# A minibinder on the surface of an Lcl domain

The surface under our binder combined aromatic side chains, an exposed strand edge, a leucine and a cluster of acidic residues. It belonged to an Lcl C-terminal domain-containing protein from Burkholderiales.

Target sequence: MTTNTIPAIGQTWAEQGGVYLGQRLIEGVPHHIIVAPGIEHDIESVEFANVDQAVANASEINGHSDWRAPEQEDLMLAYVIAPDLFVNKGLDSIYWSRSEHHGWPWAVDFEDGFVYGFNRDGEFRVRPFRSFIA

Our starting minibinder, 75 residues long: MKLNDLFRAMIDPPTGEPQVKVSNDATEEQVEELIRIAKEESGEEDSEVEVDEKRGIITLTEEQFNVLLAAKLIK

Folding the sequences together gives this model.
Amino acid sequence: MTTNTIPAIGQTWAEQGGVYLGQRLIEGVPHHIIVAPGIEHDIESVEFANVDQAVANASEINGHSDWRAPEQEDLMLAYVIAPDLFVNKGLDSIYWSRSEHHGWPWAVDFEDGFVYGFNRDGEFRVRPFRSFIA
Amino acid sequence: MKLNDLFRAMIDPPTGEPQVKVSNDATEEQVEELIRIAKEESGEEDSEVEVDEKRGIITLTEEQFNVLLAAKLIK
Repeated sequence: MTTNTIPAIGQTWAEQGGVYLGQRLIEGVPHHIIVAPGIEHDIESVEFANVDQAVANASEINGHSDWRAPEQEDLMLAYVIAPDLFVNKGLDSIYWSRSEHHGWPWAVDFEDGFVYGFNRDGEFRVRPFRSFIA
Repeated sequence: MKLNDLFRAMIDPPTGEPQVKVSNDATEEQVEELIRIAKEESGEEDSEVEVDEKRGIITLTEEQFNVLLAAKLIK
């Protein structure tokens, strides 16, 4: 008998290539959320306009090729569940989302866990995420 | 080292307030210099500038923020 047991939130889901962050609604539909499992997967020095392309240019990670740039909700979930997977001191603790509000691109500062709007020419880290329907 | 390597321009979404995130590498003197320039160049020399030392965040008026951006002292 073979089962695909969903791991506890915050634990590695090896078959899915990263750390399991639980579910969130995306366009009203529950999705499982997976984050690439460490700072070795960070794409550095990315301007906001390039966040989607930067992840698309990344190679396959842990057997999966459907990684994407996070929304701000993904980063907030990651901060709550697994903040130690991220750089969390200094200016290197700022991670781009693909989200934007009132003309300001949003990032999460993993030093304090807050969302801020940054200059779109700012060069910050991008951590790949995956999501799939629960 | 460029001074703007130490300072990042940002906006606090709930309040709309312009802010600067300060590098852990910035000295007290560099922060004081940034604030002095912001006050002088904005013409707001008598303003009080809020510094949240725990979070490394300086809250500015829009004019102070804009003069620092124009001078390329924050990015």

Every structure and outcome here was computed, and none came from an assay.

At the start, binder I11 made a backbone hydrogen bond with target G117. Binder M10 lay against target Y116 and F118, and binder P13 against target W106, V115 and Y116. Each variant was made from the best design so far, the parent sequence, and compared with it.

## P13M/K21Y/S23F/I57Y

These substitutions were predicted to strongly disfavor complex formation. The binder could not be placed reliably, so its new contacts were unknown. Tyrosine could not replace K21's salt bridges to target D109 and E111, one possible cost among several.

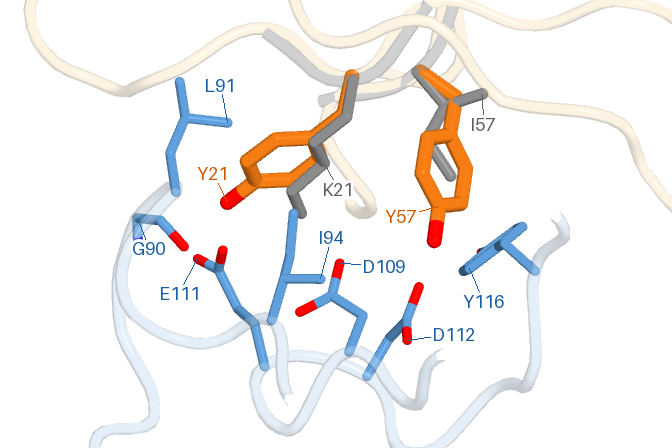
K21Y and I57Y, overlaid on the parent's pose near target D109, E111 and Y116, with old side chains gray, new ones orange and target residues blue. In every panel, a dashed line is a polar contact in that particular model; the text goes by what most predictions agree on, which may be fewer bonds.

## S23F/N24K/R55M

For pairing with the target, the prediction was very unfavorable, again without a dependable structure. Binder S23 had rested against target L91, where phenylalanine may have been too bulky.

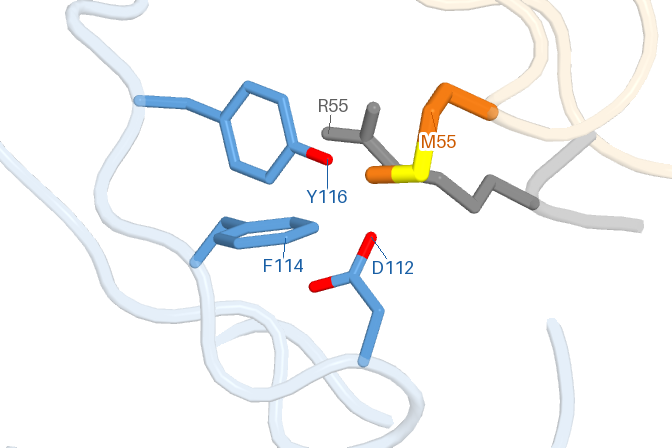
R55M beside target D112, F114 and Y116.

## Q19L

The modelled interface after Q19L was plausibly more stable. In the binder's second strand, glutamine had only grazed target Y116, whereas leucine packed against it. A nonpolar side chain probably suited the aromatic ring better. Q19L entered the parent sequence.

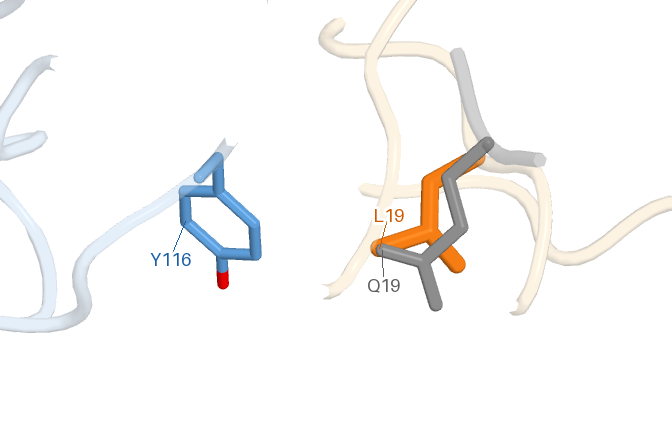
Q19L beside target Y116.

## R8K

In the R8K variant, predicted binding was weaker than in the parent sequence. Arginine had reached from the binder's first strand to target L91 and F124, while lysine kept only L91. With charge conserved, arginine's reach and flat tip seemed to matter.

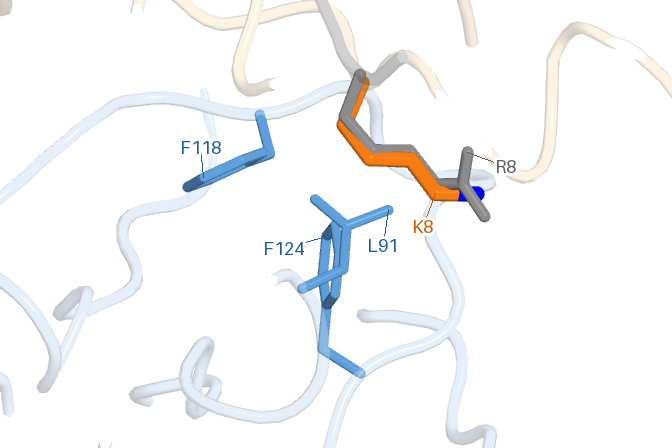
R8K beside target L91, F118 and F124.

## P13I/S23I/R55N

This combination likely disfavored complex formation, by a wide computed margin. No trustworthy arrangement emerged. Losing the rigid proline against target W106 may have hurt, but R55's salt bridge to target D112 went too.

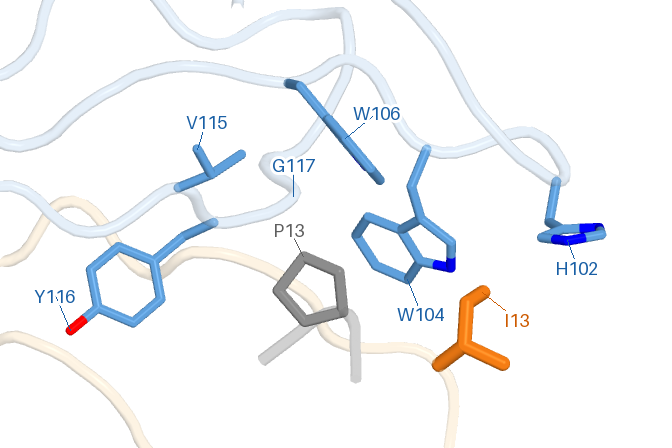
P13I, overlaid on the parent's pose near target W106, V115 and Y116.

## A9V/M10F/S23A/K75R

The computed effect on binding was highly unfavorable, and the binder's position was uncertain. Flexible methionine may have fitted target Y116 and F118 better than phenylalanine, though that substitution was not isolated.

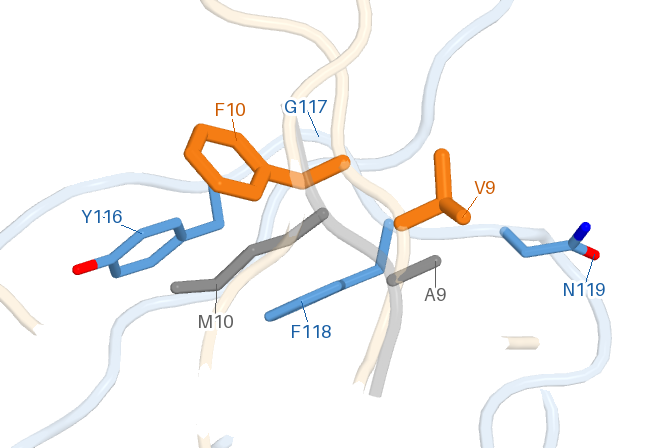
M10F and A9V along target Y116, G117, F118 and N119.

## P18Y/N24D/E48T/R55V

After these substitutions, the interface was predicted to be more stable. Binder V55 only brushed target E111 and D112, giving up arginine's salt bridge to D112 and hydrogen bond to Y116. Binder D24 approached the like charge of target E111, while Y18 and T48 made no lasting target contact.

Binder D12 gained packing against target Y116, but the contacts hardly explained the improvement. Removing a proline from the second strand may have helped the fold. All four substitutions were carried forward.

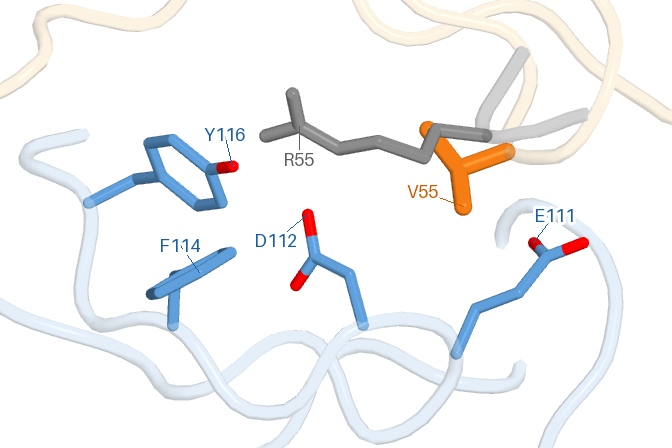
R55V beside target E111, D112, F114 and Y116.

## L3M

In the L3M variant, modelled binding was about as strong as in the parent sequence. Neither side chain at this loop position steadily touched the target, and leucine stayed.

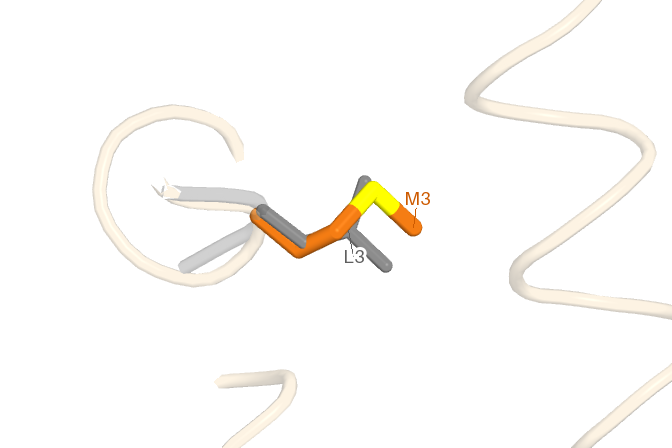
L3M, with no target residue close enough to draw.

## M10L/P13I/D24T/K75H

This set was expected to disfavor complex formation heavily. It altered both M10 and P13, which had covered the target's aromatic strand, but without a reliable structure the cause remained open.

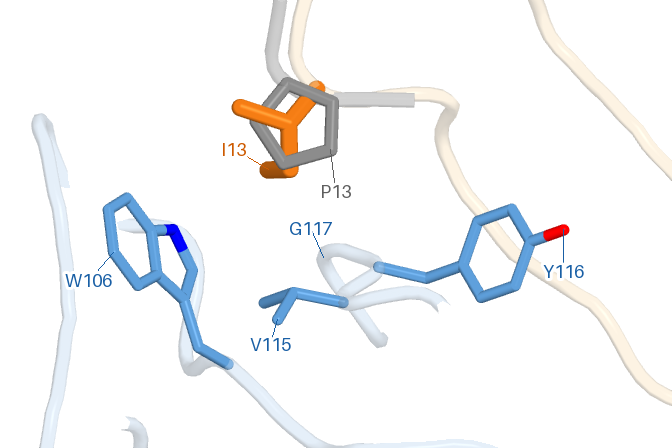
P13I beside target W106, V115 and Y116.

## D12N

For D12N, the predicted effect was unfavorable. Asparagine packed against target Y116 as aspartate had. Elsewhere, binder R8 shifted from target L91 to F118, and binder K75 gained a backbone hydrogen bond to target N119. These and other shifts offered no clear explanation.

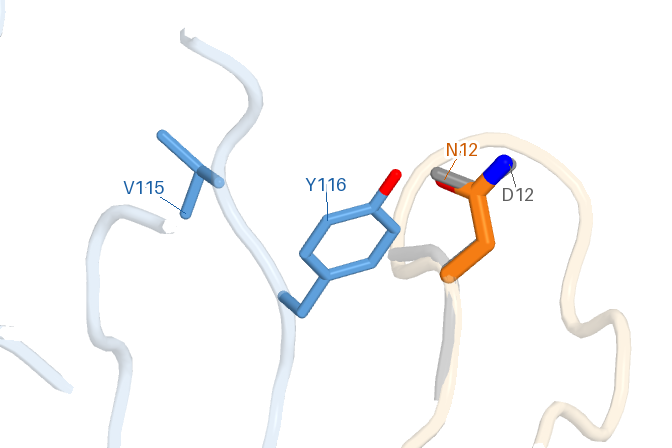
D12N beside target V115 and Y116.

## D5E/I11H/K54R/K75T

The modelled interface was plausibly far less stable. Binder H11 kept the packing against target W104 and the backbone bond to G117. Binder E5 and R54 remained peripheral, and T75 gained a backbone bond to target N119. Polar histidine may have suited the tryptophan poorly, but the contacts did not account for the drop.

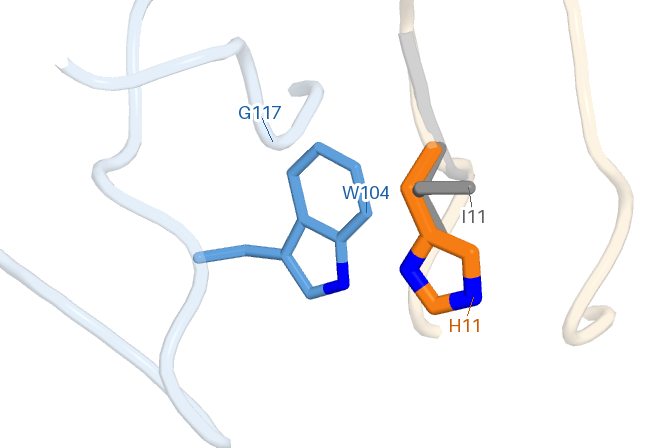
I11H beside target W104 and G117.

## A9D/P13F/V55F

Against this target, the prediction was sharply unfavorable. Yet binder D9 hydrogen-bonded to target N119, F55 pressed against target E111 and D112, and F13 reached target W104 and G117 while losing V115. Proline's shape may have been worth more than the added contact.

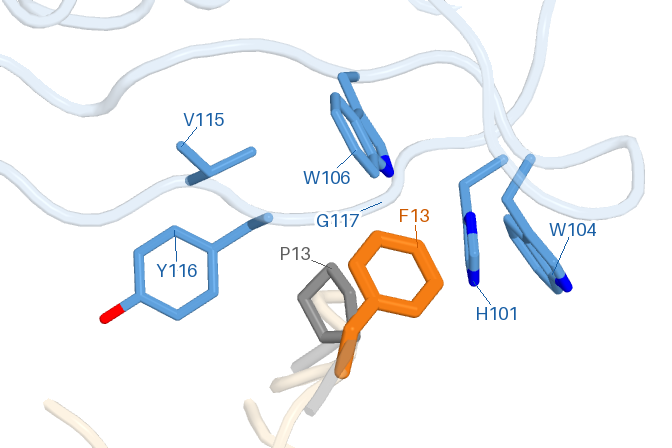
P13F among target W104, W106, V115 and Y116.

## P13I/K21S/D24E/V55N

The interface was computed to be much less stable, with no dependable placement. The proline was gone, and serine could not supply K21's charge opposite target D109 and E111. Either loss could have contributed.

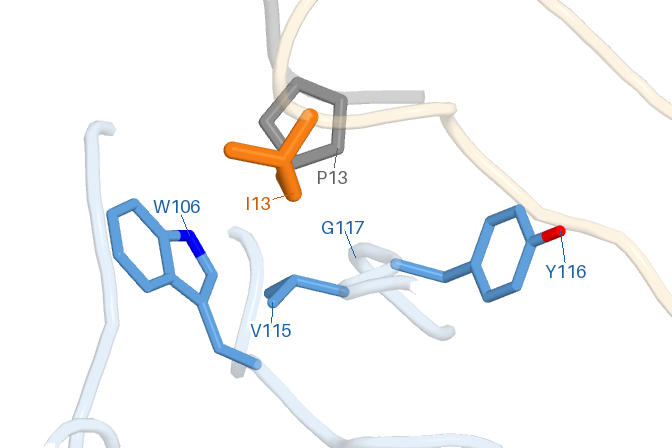
P13I near target W106, V115, Y116 and G117.

## I57F

In the I57F variant, the predicted bond with the target was weaker than in the parent sequence. Isoleucine in the binder's third strand had skimmed target D112 and Y116, while phenylalanine packed against Y116. Perhaps it crowded a ring that the binder already covered.

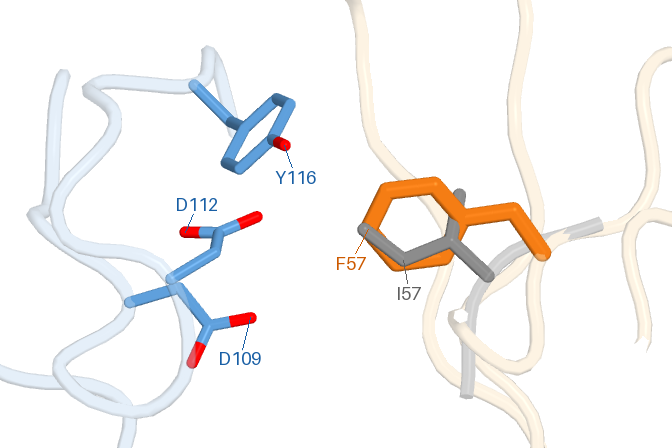
I57F beside target D109, D112 and Y116.

## N4K/Y18P/D24N/V55R

These substitutions likely disfavored complex formation, and the predicted loss was large. Binder R55 recovered its salt bridge to target D112 and hydrogen bond to Y116, while binder D12 lost its packing on that tyrosine. Binder N24 removed a like-charge pairing, and K4 and P18 had no steady target contact. Undoing most of the earlier successful set supported its value without singling out one position.

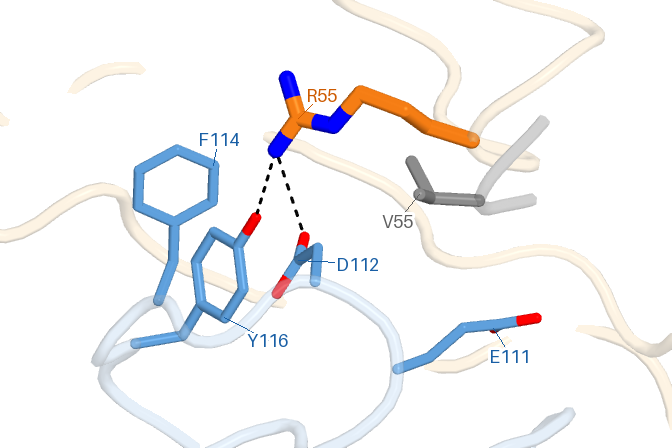
V55R beside target D112, F114 and Y116.

## L6G/D12V/V55F

The computed effect here was unfavorable. Binder G6 still grazed target L91, V12 still lay against target Y116, and F55 packed against target E111 and D112. Glycine may have loosened its loop, or the ring may have kept water from those acids.

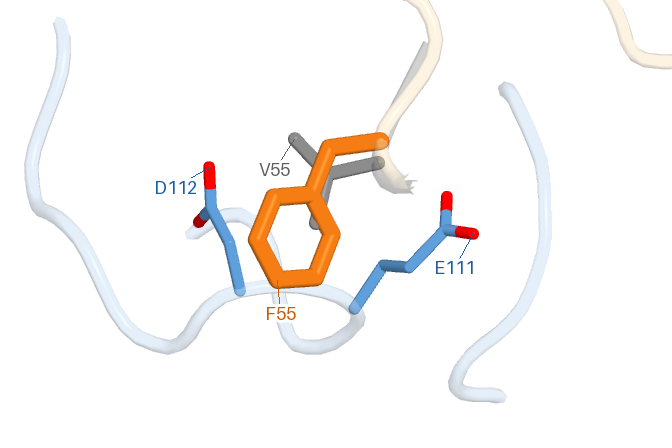
V55F beside target E111 and D112.

## A9I/I11Y/D24N/K75E

The predicted interface was far less stable. Binder I9 gained packing on target N119, and Y11 on target G117, with the backbone bond intact. However, binder P13 lost its packing on target Y116, and E75 lost touch with the target. Extra bulk on the first strand may have displaced the proline.

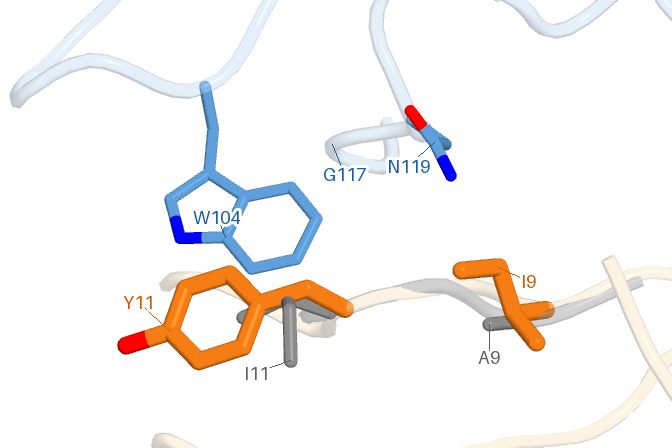
I11Y and A9I beside target W104, G117 and N119.

## A9W/M10Y/I11V/P13W

In this variant, expected binding was far weaker than in the parent sequence, and no credible complex emerged. Three new aromatic side chains may have overfilled the space along the target's strand.

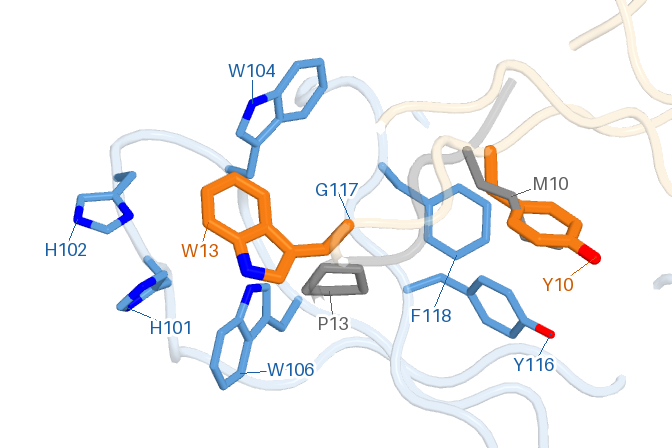
P13W and M10Y near target W104, W106, Y116 and F118.

## D12N/P14E/L69T

This combination was predicted to favor complex formation. Binder N12 stayed against target Y116, while E14 and T69 had no steady target contact. Binder V55 now packed against target E111, and K75 gained a backbone bond to target N119. Because D12N alone had hurt the same parent sequence, P14E, L69T or both apparently reversed the outcome, perhaps indirectly. All three were kept.

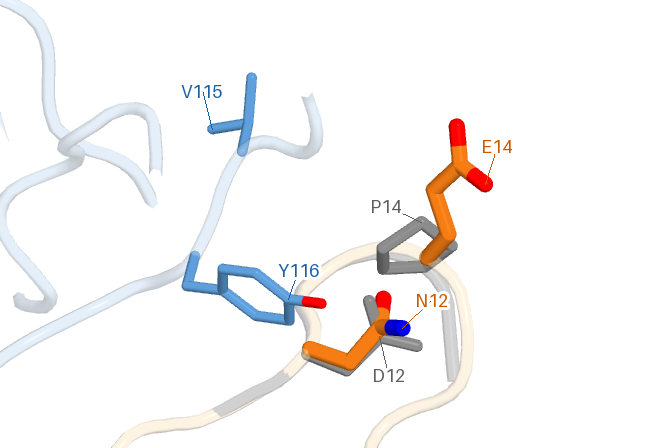
D12N and P14E near target V115 and Y116.

## D12N/P14E/P18Y/Q19L/N24D/E48T/R55V/L69T

Together, these substitutions gave the best design, predicted to bind far better than the start.

Final sequence: MKLNDLFRAMINPETGEYLVKVSDDATEEQVEELIRIAKEESGEEDSTVEVDEKVGIITLTEEQFNVLTAAKLIK

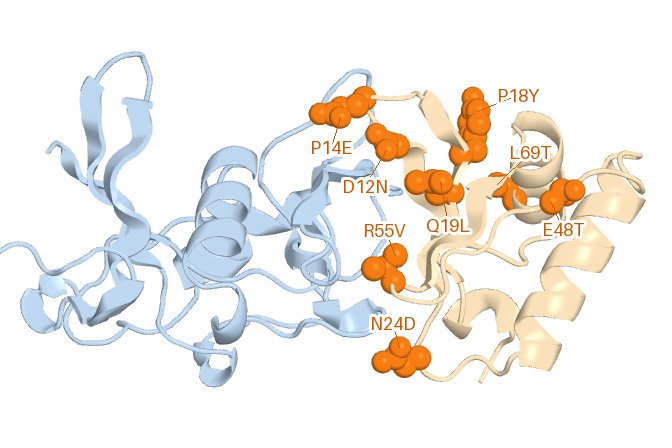
The final complex, with the target pale blue, the binder pale orange and side chains that differ from the start as orange spheres.

So what did this target want? The predictions favored a binder strand hydrogen-bonded to target G117, with moderately sized nonpolar side chains: I11 against target W104, M10 against target Y116 and F118, and P13 against target W106, V115 and Y116. Every variant replacing one of these fared far worse, though always with other substitutions present. The clearest single gain was leucine at binder position 19, also against target Y116.

Around that core, the predictions favored arginine at binder position 8, spanning target L91 and F124. Less directly, they supported binder K21 opposite target D109 and E111, a small S23 beside target L91, and V55 in the company of Y18 and D24. They argued against lysine at binder position 8, phenylalanine at 57 and, more tentatively, bulky rings along the first strand and the loop following it. Extra contacts, even a salt bridge, did not reliably improve predicted binding.